Researcher: The target is the transcription termination/antitermination protein NusG from Planctomycetota: MDWYILKVQSNREDSIRETLQRRIAMQGMDQWFGEVVVPKEQVTEFKSGKKRVVLRKLYPGYILVNMILNDETWFLVRETGGIGDFTGSGGKPSPMLPQDVAKLLNKGEEKSEETPKLKINFKKGDRVKINEGTFENFEGEVEQIDEANGRVTVMLSIFGRSTPVDIEYWQIETV

The starting minibinder is: SRREENEETIREMKALVREFEEKGYITEEERQEIFDQLDAAPDMPEPEFNMRLLKLAAALMRAKKAANQ

In silico complex, binder last:
Amino acid sequence: MDWYILKVQSNREDSIRETLQRRIAMQGMDQWFGEVVVPKEQVTEFKSGKKRVVLRKLYPGYILVNMILNDETWFLVRETGGIGDFTGSGGKPSPMLPQDVAKLLNKGEEKSEETPKLKINFKKGDRVKINEGTFENFEGEVEQIDEANGRVTVMLSIFGRSTPVDIEYWQIETV
Amino acid sequence: SRREENEETIREMKALVREFEEKGYITEEERQEIFDQLDAAPDMPEPEFNMRLLKLAAALMRAKKAANQ
Repeated sequence: MDWYILKVQSNREDSIRETLQRRIAMQGMDQWFGEVVVPKEQVTEFKSGKKRVVLRKLYPGYILVNMILNDETWFLVRETGGIGDFTGSGGKPSPMLPQDVAKLLNKGEEKSEETPKLKINFKKGDRVKINEGTFENFEGEVEQIDEANGRVTVMLSIFGRSTPVDIEYWQIETV
Repeated sequence: SRREENEETIREMKALVREFEEKGYITEEERQEIFDQLDAAPDMPEPEFNMRLLKLAAALMRAKKAANQ
């Protein structure tokens, strides 16, 4: 089995994947097909103080299929609504190179919600400015970073007295 | 002592508050309310005192921003 790239209608990648999988099963062709994949990456973002894992499509308008290419499998794929064509050179379907497959699938593995850490660009000792909230426009020094929850402890000083405050990472920027 | 250090910091804060009143960022009534809070604070434990100062400073910065808009 090789991996092939299918050009599909944009914004319909997930529904087309499901339709193709269902057609494979109903036509009894499971032995000729492996997985059908919509390449996505997991991105952790914080919005309104909530940690959230969001999936974004790596290549809109494309899906990947693991299959044995023959006249029957080719026809099944081409007849599925929303699939335009296999990508390839010279009008023939071209299987993906093994290194390209590994790169795309490894990005999927790296996107597990237990593994992805928010990319916080601050470290202990950095000077930051608070952009919103009660302490908007205050500057302070990063004391601790809670990467799992996206919170940063900033030491704010007034009249030589320092007070730790917990701030969401999107509420601050480096100065 | 803690009380003496707090009283010194209160004097510094009061000077800042009067400056803001003179510049028109806060009213006389607002200045007095802040002074009353500061006068009640000399015996506060340090974590509470420091947070009180920080919140008052934040309120002053908000008043300054509003006046300059």

Modeller: Every structure and binding outcome here comes from computational prediction, not from measurement.

Researcher: Does a candidate with N6W and T9D retain, exceed or fall short of the starting design's binding?

Modeller: It is predicted to fall short. In the binder's first helix, N6 and T9 both hydrogen-bond to target R161. W6 rests against that arginine instead and D9 forms a salt bridge with it, but the pose shifts and binder E5 loses its backbone hydrogen bond to R161. The new charge pair apparently cannot compensate. The starting design remains our template, the best so far.

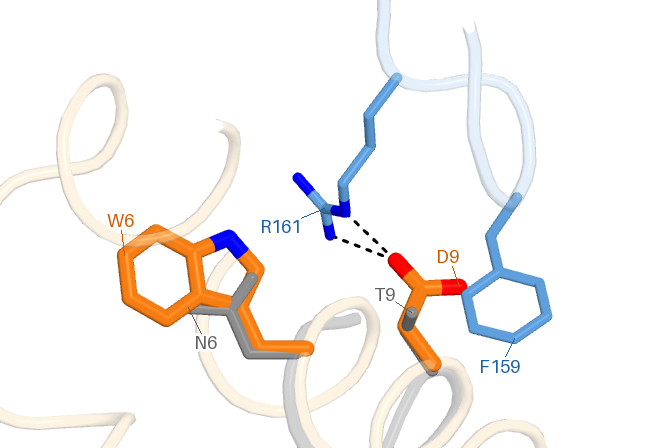
N6W and T9D near target F159 and R161, with the old binder laid onto the new pose, old side chains gray, new ones orange and target residues blue. The close-ups each come from a single predicted structure, whose polar contacts are dashed; the description keeps to bonds found in a majority of the models.

Researcher: What is the net effect of L53Y?

Modeller: A large predicted loss in binding. Binder L53, in the third helix, only grazes target I158 and R161, yet with tyrosine no reliable pose emerges. There may be too little room for a larger ring with a polar tip.

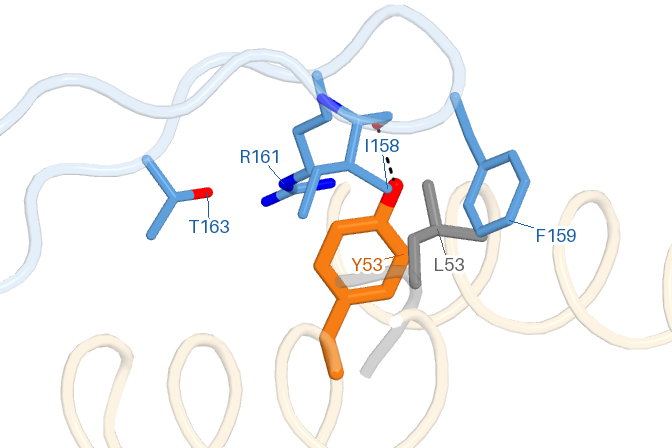
L53Y beside target I158, F159, R161 and T163.

Researcher: Does M13F leave the target bound more firmly?

Modeller: No, about as firmly, by prediction. Methionine and phenylalanine both lie against target F159 from the first helix, suggesting that either hydrophobic side chain serves. The template keeps M13.

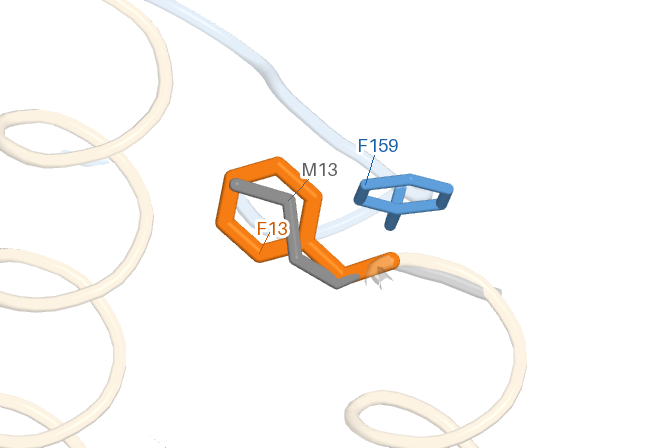
M13F beside target F159.

Researcher: Do A57F and K65R weaken binding?

Modeller: No, they are predicted to strengthen it. In the third helix, F57 meets target F138 and I158 as alanine does, but offers much more hydrophobic surface. Binder L53 now settles against target I158 and F159, and binder L54 also reaches I158. R65 trades lysine's salt bridge with target E136 for contact with target N137. Fuller packing is a plausible cause, though neither substitution is tested alone. Both enter the template.

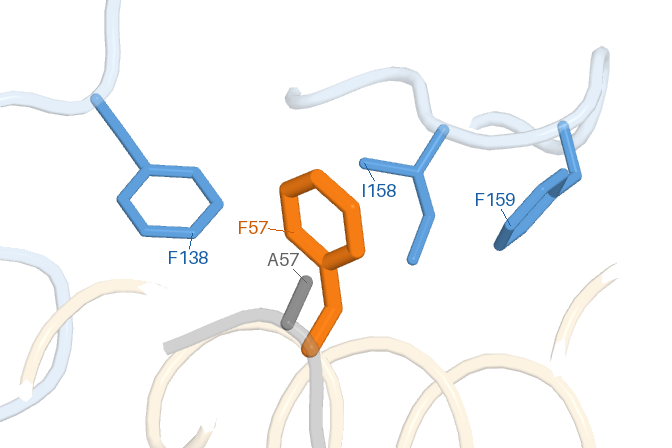
A57F with target F138, I158 and F159.

Researcher: If the binder carried F49L and M51P, would binding get stronger?

Modeller: No, it is expected to weaken sharply, with no dependable pose. In the template, F49 leans on target R161, while M51 brushes target F135, T163, P164 and V165. Proline may distort the third helix, and leucine removes an aromatic face from beside the arginine, but their effects cannot be separated.

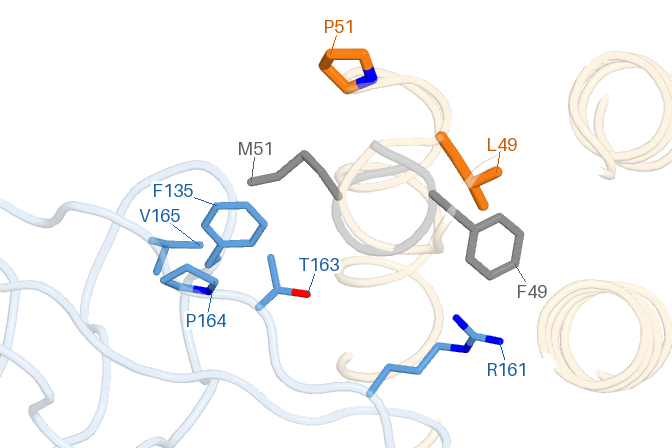
F49L and M51P laid onto the earlier design's pose, with target F135, R161, T163, P164 and V165.

Researcher: Does T9V with F57R retain, exceed or fall short of the template's binding?

Modeller: It falls far short in the prediction, and the binder cannot be placed with confidence. Binder T9 touches target F159 and hydrogen-bonds to target R161, a bond valine's side chain cannot make. Arginine puts a charge where binder F57 meets the hydrophobic target residues F138 and I158. Either could hurt.

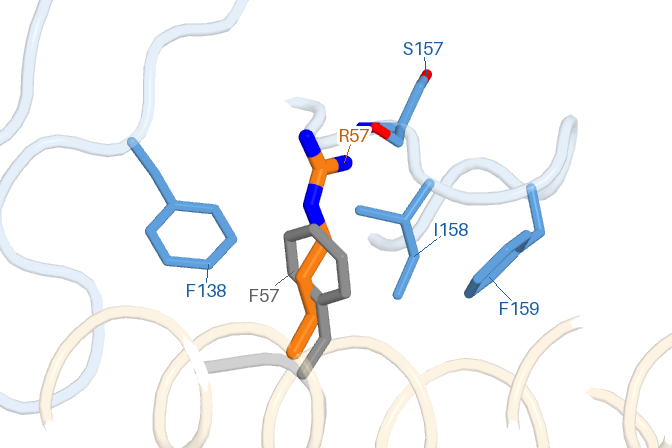
F57R laid onto the earlier design's pose, with target F138, S157, I158 and F159.

Researcher: What does F49W do to binding overall?

Modeller: It brings a predicted net loss. Binder F49 sits against target R161, whereas tryptophan hardly touches it. Binder E5 also loses its backbone hydrogen bond to that arginine, and binder L53 its packing against target I158 and F159. The larger ring seems to fit poorly enough to disturb other contacts.

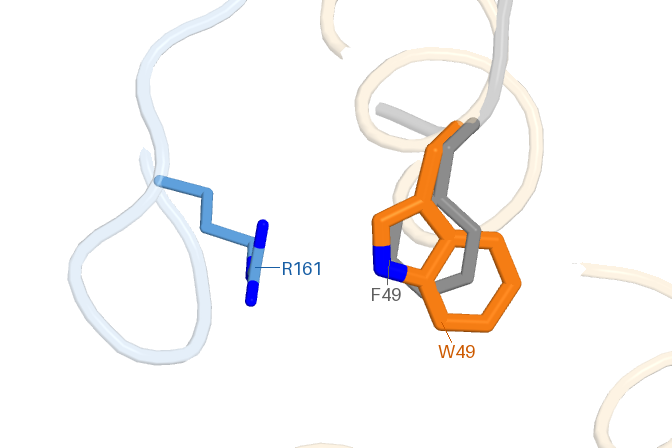
F49W beside target R161.

Researcher: Is the target held more firmly with K55R?

Modeller: Yes, more firmly, as modelled. Binder K55, in the third helix, rests on target F135, and arginine only skims that ring, so the local contact does not explain the gain. Binder N50 does acquire a hydrogen bond to the backbone of target S162, which may mean an indirect benefit. K55R joins the template.

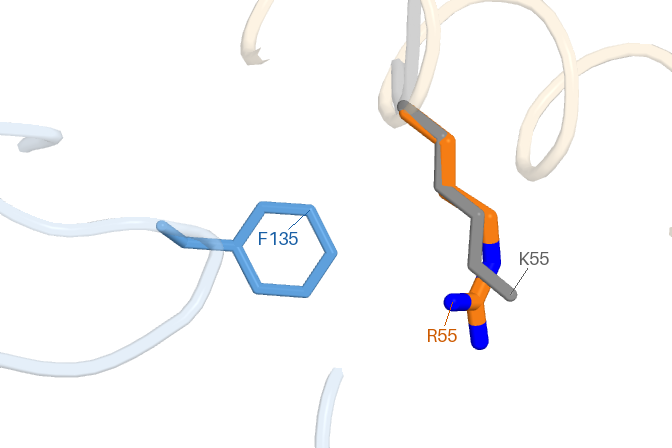
K55R beside target F135.

Researcher: Do T9V and M44F weaken binding?

Modeller: Yes, they are predicted to. V9 still touches target F159 and R161 but lacks threonine's hydrogen bond to R161. Binder position 44, in a loop, has no steady target contact before or after. New contacts from binder L16 to target F159 and from binder L53 to target R161 do not rescue the candidate. The missing hydroxyl is a likely cost, although M44F may contribute.

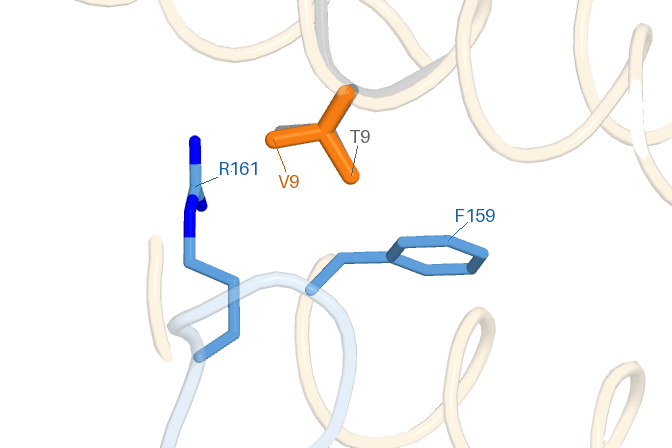
T9V with target F159 and R161.

Researcher: Would binding get stronger with N6Q and P42A?

Modeller: Yes, the computed binding is stronger. Q6 gives up asparagine's hydrogen bond to target R161 and scarcely touches it, while binder E46 gains a salt bridge to that arginine. Binder N50 loses its bond to the backbone of target S162. Position 42, in the binder's second helix, has no steady target contact either way. Alanine may suit that helix better, or glutamine may free R161 to pair with E46. Both substitutions are carried forward.

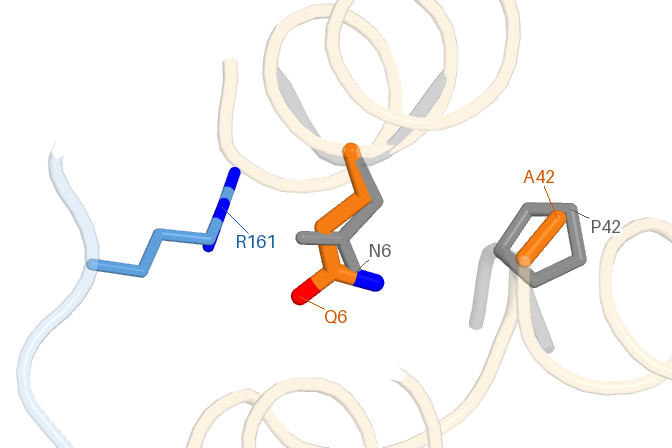
N6Q and P42A, shown with target R161.

Researcher: Does a candidate with E46R and L53I match, exceed or fall short of the template?

Modeller: Its predicted binding falls short. R46 replaces the salt bridge to target R161 with a nearby positive charge, which should repel it. I53 keeps contact with target F159 but loses target I158, and binder L54 loses I158 too. Both charge and packing probably contribute.

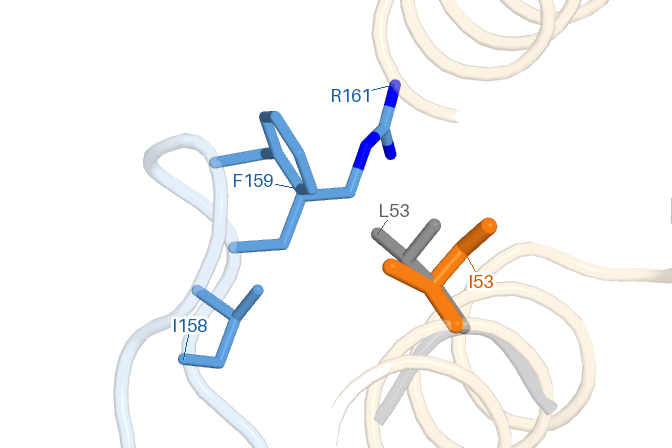
L53I with target I158, F159 and R161.

Researcher: What is the net effect of Q6W with F57M?

Modeller: A net loss in modelled binding. W6 presses on target R161, which glutamine only grazes, while binder T9 loses both its hydrogen bond and its packing there. Binder E5 exchanges its backbone hydrogen bond to R161 for a salt bridge. M57 reaches target F138, I158 and F159 just as phenylalanine does. Tryptophan may unsettle the arginine, but a cost from losing the ring at 57 remains possible.

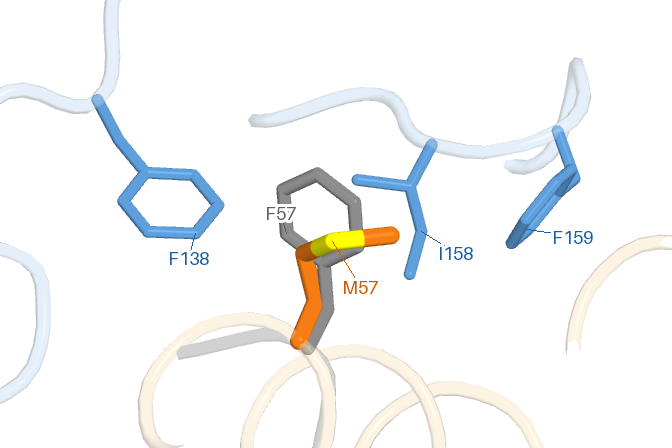
F57M with target F138, I158 and F159, the old binder laid onto the new pose.

Researcher: Do E5Y and L54I give a firmer hold on the target?

Modeller: No, a much weaker one is predicted, without a trustworthy pose. Binder L54 nestles among target F135, F138, L156, I158 and T163, and isoleucine, which branches nearer the backbone, may not fit there. Binder E5 bonds to target R161 through its backbone, which tyrosine could in principle preserve, but this pair cannot clear E5Y of blame.

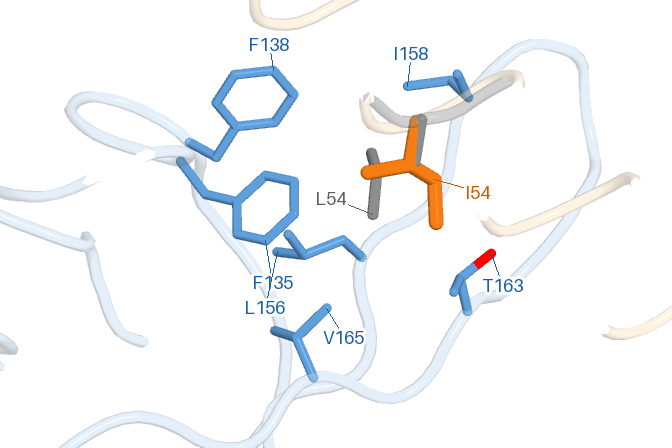
L54I laid onto the earlier design's pose, with target F135, F138, L156, I158, T163 and V165.

Researcher: Is binding weakened by L53G and L54F?

Modeller: Yes, severely, in a prediction that yields no convincing pose. Glycine removes the binder side chain covering target I158 and F159 and tends to destabilize helices. Phenylalanine may be too bulky for the hydrophobic patch that binder L54 occupies.

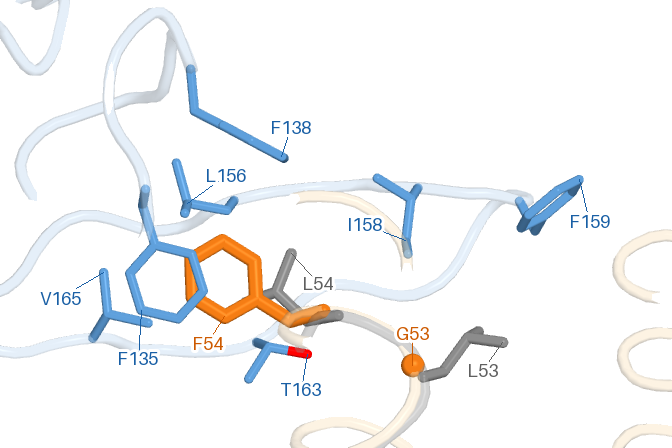
L53G and L54F laid onto the earlier design's pose, with target F135, F138, L156, I158, F159, T163 and V165.

Researcher: If the template carried A58D and R65L, would it bind more strongly?

Modeller: No, it is expected to bind far more weakly. D58 lies against target F135 and F138 as alanine does, and placing a carboxylate against those nonpolar rings is probably costly. Binder R65 only brushes target E136 and N137, and leucine keeps just the faint N137 contact. A new hydrogen bond from binder R62 to the backbone of target G133 does not offset the pair's cost.

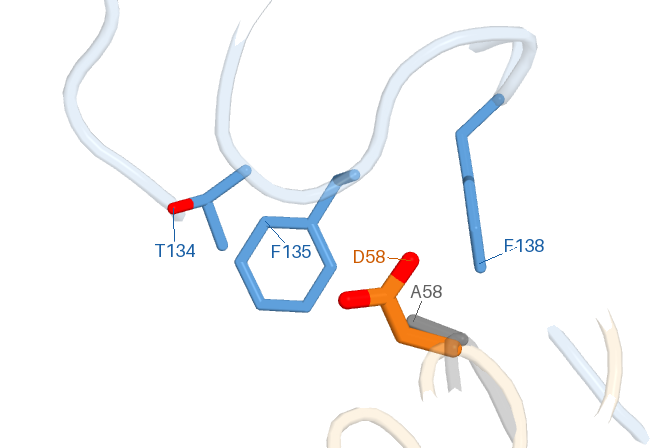
A58D with target T134, F135 and F138.

Researcher: Does T9W with N50T retain, exceed or fall short of the template's binding?

Modeller: It is predicted to fall far short, with the binder's placement uncertain. Binder T9 and N50 both touch and hydrogen-bond to target R161, from the first and third helices. Tryptophan may crowd the space by target F159 and R161, and threonine may lack asparagine's reach.

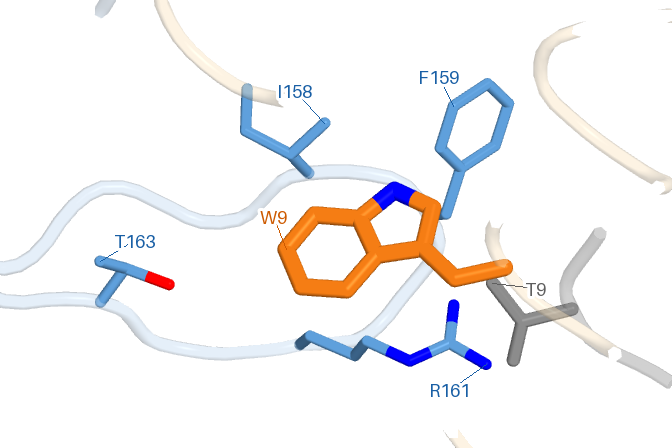
T9W with target I158, F159, R161 and T163.

Researcher: What is the net effect of L53F with L54R?

Modeller: A large computed loss in binding, again with no reliable pose. Arginine would bring a charge into the hydrophobic patch around target F135, F138 and L156, while phenylalanine may overfill leucine's place beside target I158 and F159.

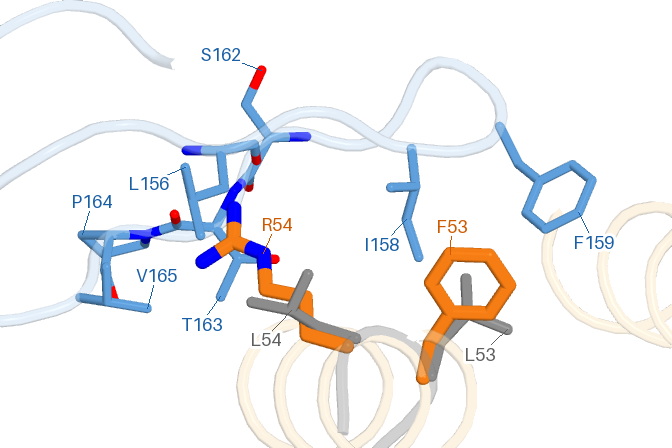
L53F and L54R laid onto the earlier design's pose, with target L156, I158, F159, S162, T163, P164 and V165.

Researcher: Which design is best overall?

Modeller: The template carrying N6Q, P42A, K55R, A57F and K65R, which has a confidently modelled interface and is predicted to bind far better than the start: SRREEQEETIREMKALVREFEEKGYITEEERQEIFDQLDAAADMPEPEFNMRLLRLFAALMRAKRAANQ

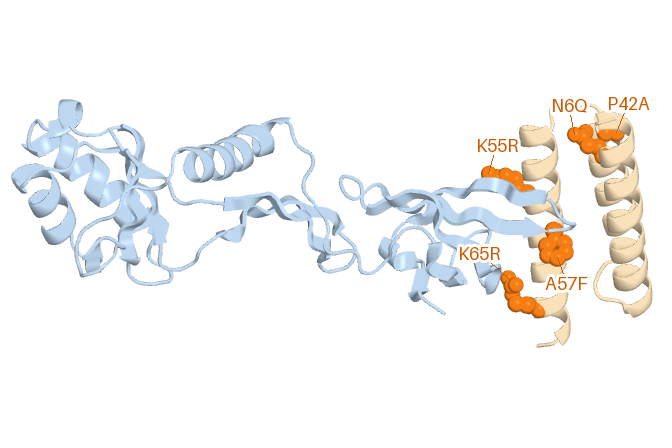
The whole final complex, with the target pale blue, the binder pale orange and side chains that differ from the start as orange spheres.

Researcher: What does this target want from a binder?

Modeller: The predictions favor a closely fitted hydrophobic face on the third helix, covering target F135, F138, L156, I158 and F159. That means leucines at binder positions 53 and 54, a large hydrophobic residue such as phenylalanine at 57, and small, nonpolar alanine at 58. Nearby, binder M51 meets target T163, and binder R62 bonds to the backbone of target T134. From the first helix, E12 and M13 cover target F159, with phenylalanine about as good at 13.

They also favor surrounding target R161 with complementary binder groups: the backbone of E5, hydrogen-bonding side chains at T9 and N50, a negative charge at E46 and the ring of F49.

They disfavor tyrosine at binder position 53 and tryptophan at 49, each tested alone. Paired substitutions argue less directly against charges at 54, 57 or 58, reshaping either leucine, a positive charge at 46, tryptophan at 6, replacing T9, and proline or glycine within the third helix.